# Minibinder variants against a Pseudonocardiaceae subtilisin inhibitor

A loop histidine stands beside an exposed strand edge on the target, an SSI family protease inhibitor (subtilisin inhibitor) from Pseudonocardiaceae. A 64-residue minibinder is modelled against this site. All structures and binding outcomes here come from a prediction model, and none has been measured.

Target sequence: MLRKFLASAFAVAAAAALATPAEATPTESAYLVLTVSGSQGPTRAGTLRCGPNGGIHHSPDAACAALTQVDGDFDQLNVAPDRACTLQYDPVHVTAFGRWRGKRIDFATTYGNPCVLVVTTGPVFRV

Starting binder sequence: MIEIVVEGNKVFVRNEDEVKYVEYDLDKNGFDPDKIYSFRFEDGKLYVEEDDGTITELKPKSDQ

Structure prediction before any mutation:
């Protein structure tokens, strides 16, 4: 008989050490550098941390919640699809660089105006 | 397009068409990262906004 059975009883207890506690543990941390550049004025920038939430960001808890809904896929953000925007004349360029749950984030896009930015991304770019 | 990288007490900034970053040291400029409300970049200069609305230009490391 092979000797590898000596640790089997302990491995079973360790395996039963709740393979699901990872779901009770905070999600893997995220760290993002965010920029917002309108047609005029300064480029605004900050950072966003998730798990634990924080950074140089005006609304980190809300931003992390919005990103969790899309698992960090910035292209999927669509937080207020029913909200109408009345101005379409003032483009806003945004970037997000960093990591979300170990995945590299390298996102850049331009929204037609600040209203479209807000209804699409919600609190995510509040820097 | 402006690239901004923030790492601890250090901030690095460049335009997309540049190779070198301009480096800023937040604590040498007298700032605690925990009290910064926002960064702003305009006309080749980096600024910090604090919670009370105060906006202060940062001096790059090269000017020290």
């Amino acid at each position: 008989m092979l000797r590898k059975f000596l640790a089997s009883a302990f491995a079973v207890a360790a395996a039963a050490a709740l393979a699901t506690p990872a779901e009770a543990t905070p999600t893997e941390s995220a760290y993002l550098v965010l920029t917002v550049s309108g047609s005029q004025g300064p480029t605004r920038a900050g950072t966003l941390r998730c798990g634990p939430n924080g950074g140089i960001h005006h609304s980190p808890d809300a931003a992390c919640a919005a990103l969790t809904q899309v698992d960090g896929d910035f292209d999927q953000l669509n937080v207020a699809p029913d909200r109408a925007c009345t101005l379409q004349y003032d483009p806003v360029h945004v970037t997000a660089f960093g990591r979300w749950r170990g995945k590299r984030i390298d996102f850049a896009t331009t929204y037609g105006n600040p209203c479209v930015l807000v209804v699409t991304t919600g609190p995510v770019f509040r820097v | 397009m402006i690239e901004i990288v923030v790492e601890g007490n250090k901030v690095f900034v460049r335009n997309e068409d540049e190779v070198k970053y301009v480096e800023y040291d937040l604590d040498k400029n007298g700032f605690d990262p925990d009290k910064i409300y926002s960064f702003r970049f305009e006309d080749g200069k980096l600024y910090v906004e604090e919670d009370d609305g105060t906006i202060t230009e940062l001096k790059p490391k090269s000017d020290q």

At the start, the binder's fourth strand pairs with the target's edge, with backbone hydrogen bonds from binder F39 to target A45 and from binder F41 to target T43. Binder Y37 meets the histidine, target H58, while the binder's first strand lies against target Y31, T35 and T47. Each mutant is made from, and compared with, the best design so far, called the working design.

1. Here F41S is examined, and predicted binding is diminished. Binder F41, on the fourth strand, pairs with target T43 through its backbone, and the mutant has no reliable placement on the target. Serine could make the same bond, so that contact does not explain the loss. The ring may help support the strand.

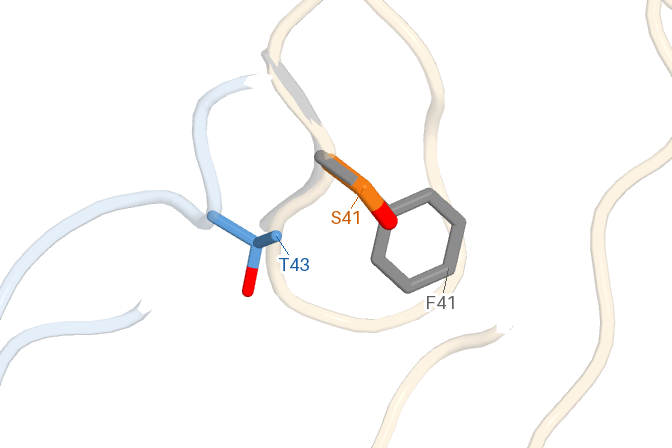
F41S overlaid on the working design's pose near target T43, with the old side chain gray, the new one orange and the target's residues blue. The close-ups each come from a single predicted structure, whose polar contacts are dashed; the discussion ignores those that don't recur across predictions.

2. With I36V and F39H, modelled binding deteriorates sharply. Binder I36, in a loop, and F39, on the fourth strand, both rest on target I56, and F39 also covers target A45. The mutant cannot be placed with confidence. A shorter side chain and a more polar ring probably cover this nonpolar patch less well, though the two effects cannot be separated.

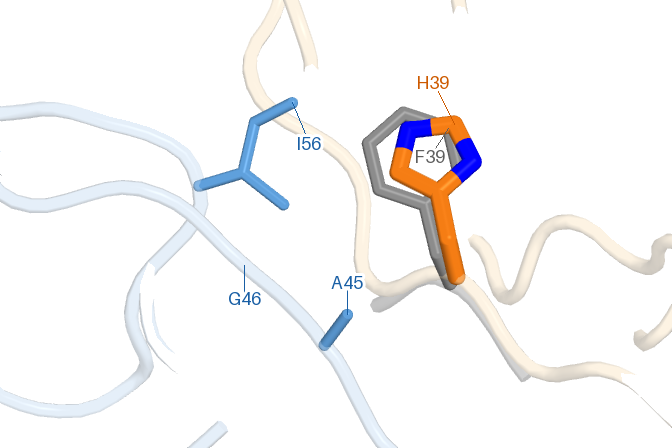
F39H overlaid on the earlier pose, with target A45, G46 and I56.

3. The I4A and E49A mutant is predicted to be a much weaker binder than the working design. Binder I4, on the first strand, sits against target T35, while E49, on the fifth, only grazes target R44. The alanines remove both nonpolar bulk and a negative charge near the arginine. Either loss could be why no clear binding mode emerges.

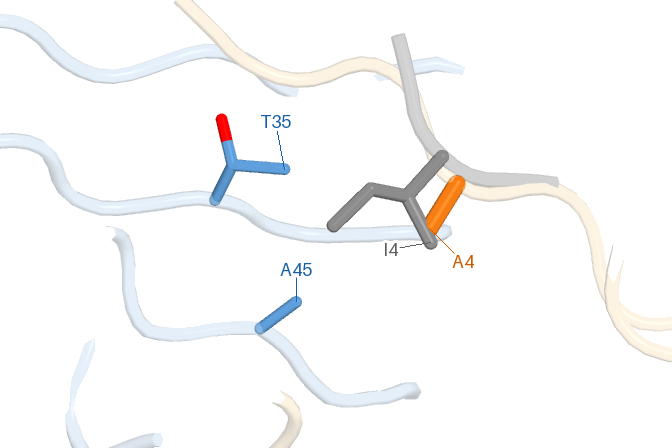
I4A superposed on the earlier pose, beside target T35 and A45.

4. From what the model says, M1Q likely diminishes binding. The binder's N-terminal methionine leans on target H93, and with glutamine the complex becomes uncertain. The two side chains have similar reach, which suggests that the ring suits a thioether better than a polar amide.

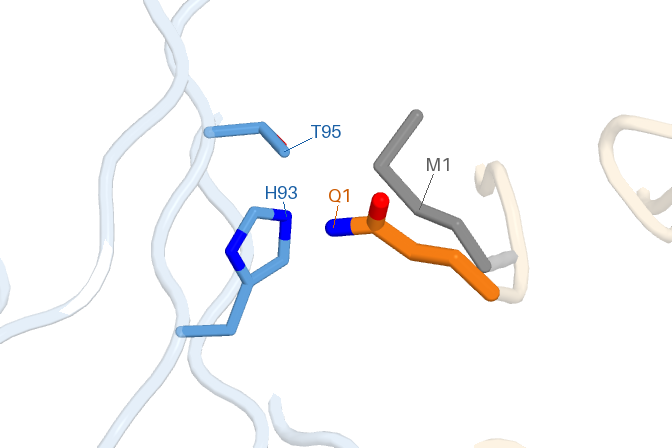
M1Q in the earlier pose, with target H93 and T95.

5. Here the edit is S38M, and computed binding is reduced. Binder S38, on the fourth strand, lightly brushes target R44, A45, I56, H58 and V127. Those neighbours might seem to outline a pocket, but methionine gives no dependable pose. There may be too little room for a long side chain.

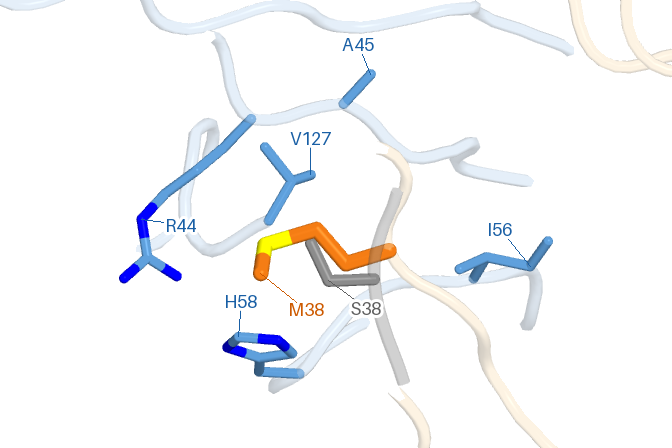
S38M overlaid on the earlier pose among target R44, A45, I56, H58 and V127.

6. For M1N, predicted binding deteriorates greatly. Binder M1 again gives way to an amide beside target H93, and again the placement is unresolved. Asparagine is polar like glutamine but shorter, so the larger loss suggests that both reach and nonpolar character matter here.

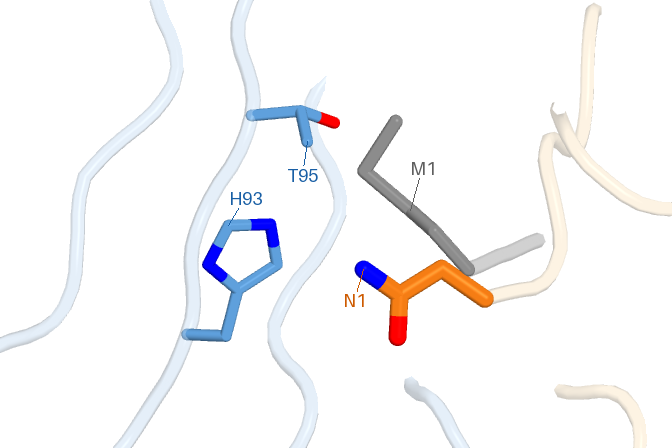
M1N superposed on the earlier pose, near target H93 and T95.

7. The R40S mutant is a weaker binder in the model. Binder R40, on the fourth strand, lies against target P42, with its charge close to that of target R44. Serine removes this likely repulsion, yet the mutant finds no convincing pose. The arginine's long aliphatic stem probably supplies packing that serine cannot.

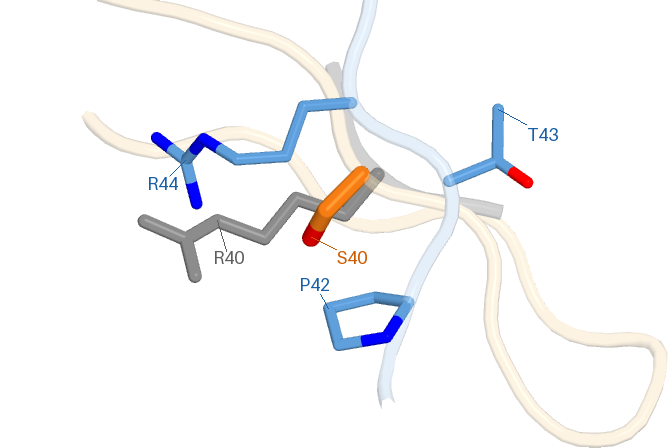
R40S with target P42, T43 and R44.

8. According to the model, V6W with P33W likely weakens binding. Binder V6, on the first strand, makes a backbone hydrogen bond to target Y31 and touches target T47, while binder P33, in a loop, just reaches target I56. The mutant's position is uncertain. Tryptophan could crowd either spot, or losing the proline could change the loop.

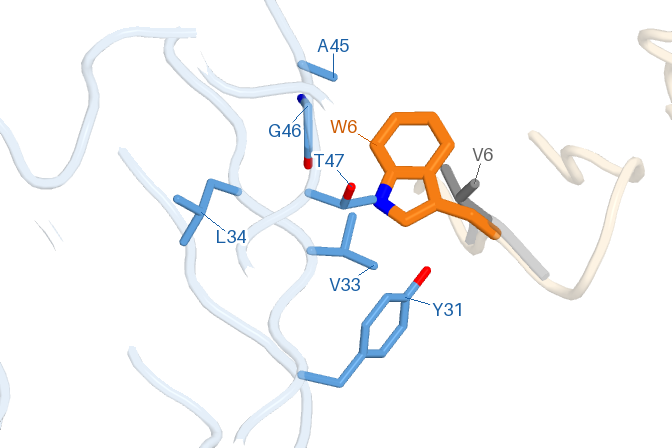
V6W in the earlier pose, with target Y31, V33, L34, A45, G46 and T47.

9. Here Y37K and F39H are examined together, and expected binding is greatly diminished. Binder Y37 lies against target H58 and hydrogen bonds to it, while F39 covers target A45 and I56. No trustworthy pose remains with both replaced. A second large loss involving F39H casts suspicion on that edit without isolating it.

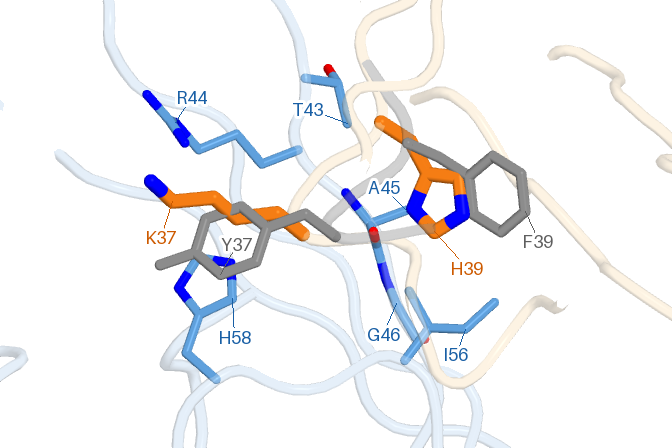
F39H and Y37K overlaid on the earlier pose, with target T43 to G46, I56 and H58.

10. With I2V and F39W, computed binding falls steeply. Binder I2, on the first strand, only skims target T43, so the change at F39 is the likelier cause, although the mutant offers no firm pose to confirm it. Tryptophan keeps an aromatic ring but may be too large to fit against target A45 and I56 while the strands stay paired.

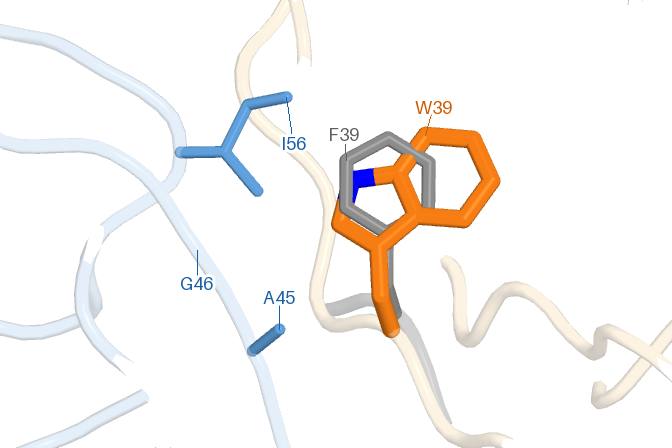
F39W superposed on the earlier pose, against target A45, G46 and I56.

11. The Y37I and F41H mutant is predicted to be a stronger binder than the working design, which is still the starting sequence. Binder I37 keeps contact with target H58 but loses the tyrosine's hydrogen bonds, and H41 preserves the backbone pairing with target T43. Elsewhere, binder I4 gains contact with target A45. A closer seating of the first strand might explain the gain, but neither edit can be credited alone. Both are carried forward.

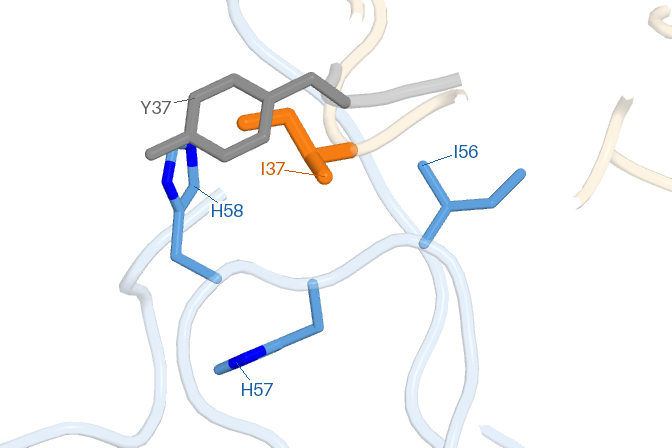
Y37I with target I56, H57 and H58.

12. From what the model says, V5D likely enhances binding by a large margin. On the binder's first strand, V5 has no steady partner, whereas D5 rests against target F97. The close approach of like charges between binder R40 and target R44 also disappears. Aspartate is not an obvious partner for phenylalanine, so the contacts explain this only partly, and a small shift of the whole binder may contribute. V5D joins the working design.

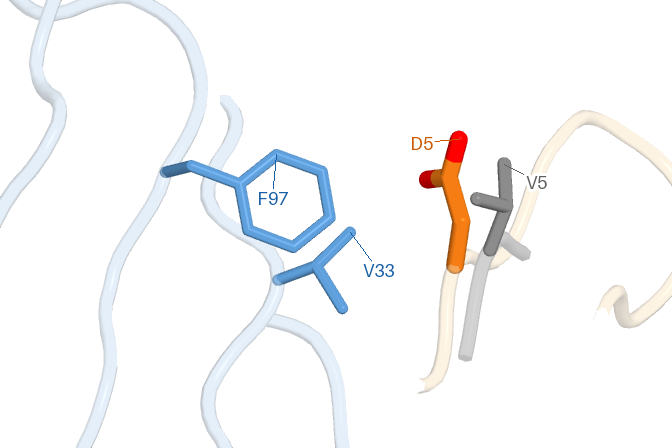
V5D with target V33 and F97.

13. Here D5V and R40T are examined, and predicted binding is much reduced. Binder position 5 loses target F97 and now only grazes target V33, while T40 still meets target P42. Target R44 gains a hydrogen bond from binder S38 and a salt bridge from binder E49, but these do not compensate. Given the effect of V5D alone, its reversal probably accounts for much of the loss.

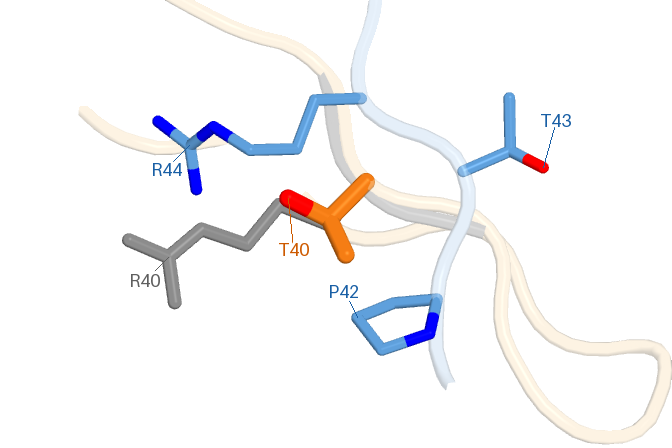
R40T with target P42, T43 and R44.

14. For I4M with V6E, modelled binding deteriorates severely. In the working design, binder I4 sits on target A45, and V6 contacts target V33 and T47 while keeping its backbone bond to Y31. The mutant has no well-defined docking. Both edits remove β-branched residues that suit a strand, and glutamate may also bring an unpaired charge into a sheltered spot.

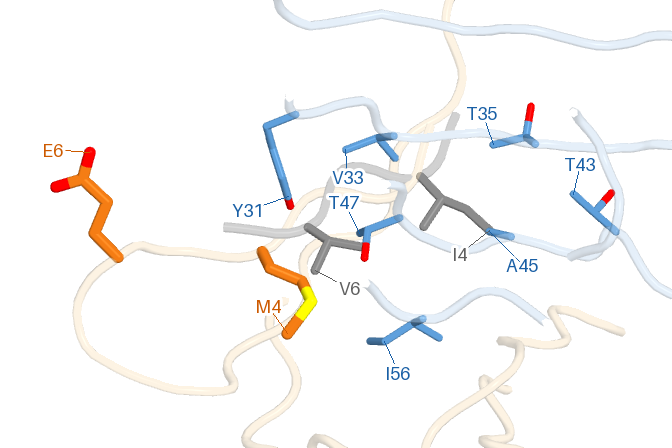
I4M and V6E in the earlier pose, with target Y31, V33, T35, T43, A45, T47 and I56.

15. The D5G and E42D mutant is computed to be a weaker binder. Glycine at binder position 5 gives up the contact with target F97. On the fourth strand, binder D42 still reaches target P42, and R40 gains packing against target R44. The missing side chain and added flexibility at position 5 are plausible causes, though the shorter acid at 42 may share the blame.

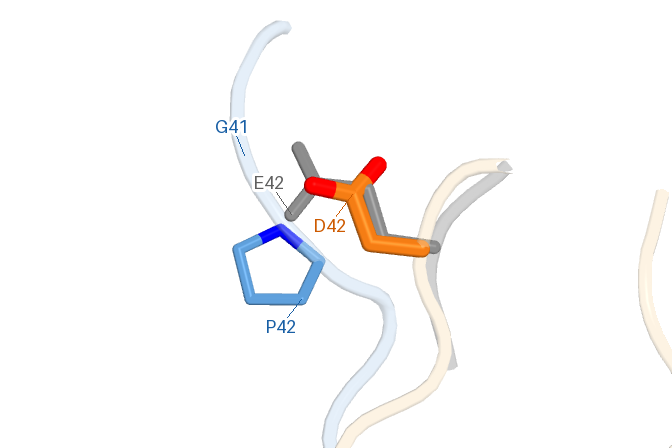
E42D with target G41 and P42.

16. The model indicates that F39H with H41F likely diminishes binding greatly. Binder F39 and H41 pair with target A45 and T43, respectively, and the mutant cannot be reliably positioned. Phenylalanine at 41 makes that pairing in the starting design, so suspicion again falls on a polar histidine at 39, facing target A45 and I56.

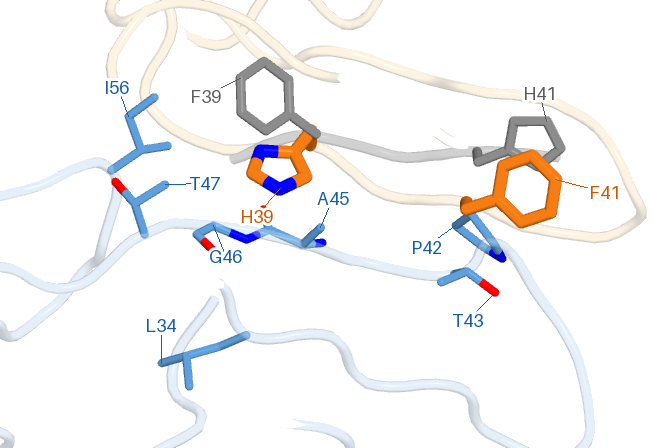
F39H and H41F overlaid on the earlier pose, with target residues including P42, T43, A45 and I56.

17. Here I37Y and R40L are examined, and predicted binding is enhanced. Binder Y37 recovers its hydrogen bonds to target H58, and L40 lies against target R44 as well as P42. Target R44 also gains a hydrogen bond from binder S38 and a salt bridge with binder E49. Leucine plausibly supplies the packing of the arginine stem without a competing charge, although its share cannot be separated from the tyrosine's. Both edits enter the working design.

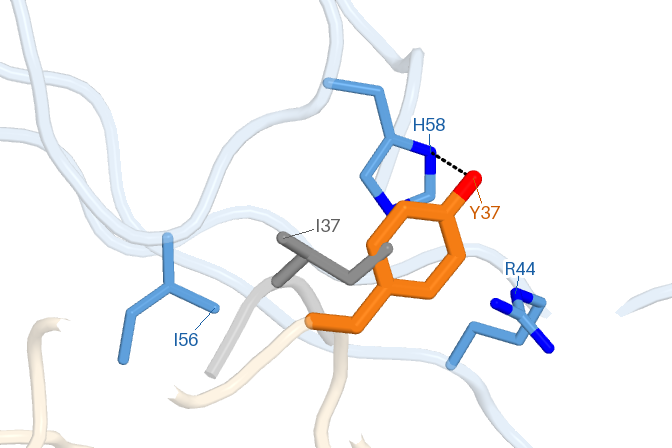
I37Y with target R44, I56 and H58.

18. With I36W and S38F, expected binding deteriorates sharply. Binder I36 rests on target I56, and S38 now hydrogen bonds to target R44 and H58. Phenylalanine has no hydroxyl for such bonds, and no credible pose is found. As with S38M, crowding at 38 is a reasonable reading, and the tryptophan may add to it.

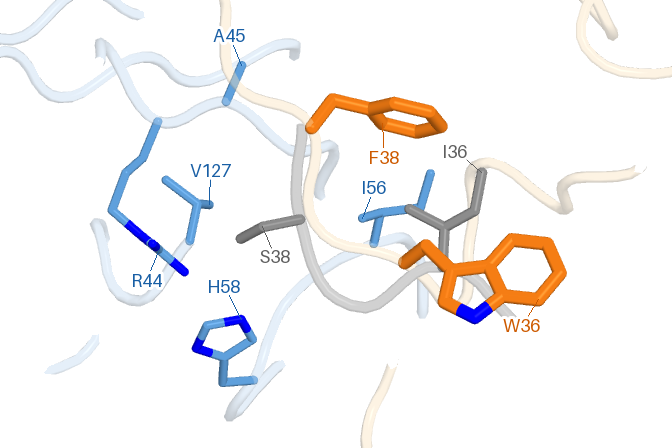
S38F and I36W superposed on the earlier pose, with target R44, A45, I56, H58 and V127.

19. The E7D and Y37K mutant is predicted to be a weaker binder than the working design. Binder position 7, on the first strand, only brushes target Y31 with either acid. Binder K37 still touches target H58 but loses the hydrogen bonds, and S38 trades its bond to target R44 for one to the backbone of A45. Binder D5 regains contact with target F97, without rescuing the mutant. Since isoleucine is tolerated at 37 without those bonds, lysine's charge near target H58 and R44 may be part of the problem.

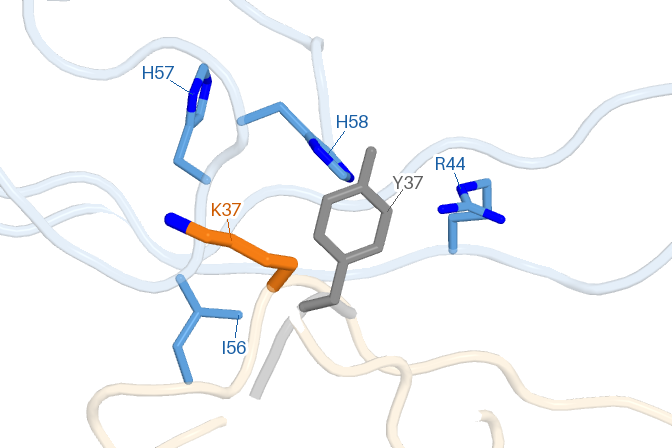
Y37K with target R44, I56, H57 and H58.

The best design overall is mutant 17, which differs from the start by V5D, R40L and F41H. It is predicted to bind far better than the start, and its interface is modelled with confidence.

Final binder sequence: MIEIDVEGNKVFVRNEDEVKYVEYDLDKNGFDPDKIYSFLHEDGKLYVEEDDGTITELKPKSDQ

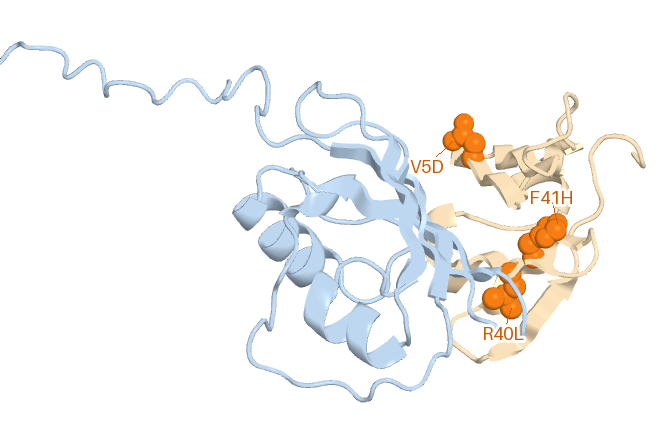
The final complex, with the target pale blue, the binder pale orange and the side chains that differ from the start shown as orange spheres.

The predictions favor a binder whose fourth strand pairs with target A45 and T43 through positions 39 and 41. Phenylalanine suits binder position 39, where it joins I36 in covering target I56. Every mutant with histidine or tryptophan there fares much worse, though each carries a second edit. Binder position 41 accepts histidine or phenylalanine better than serine. At 37, tyrosine or isoleucine can lie against target H58, with tyrosine adding hydrogen bonds. Around target R44, the favored binder has a small serine at 38, a nonpolar leucine at 40 that also covers target P42, and a glutamate at 49.

Near the binder's N terminus, the predictions favor methionine at 1 against target H93, and branched nonpolar residues at 4 and 6 against target A45, V33 and T47. Aspartate at 5 is the one gain traced to a single edit, although its contact with target F97 is not a steady feature of the final design and its mechanism remains uncertain. The models argue against amides at binder position 1, bulk at 38 and a cut to serine at 40. Less directly, from paired edits, they also disfavor tryptophan or glutamate at 6 and lysine at 37.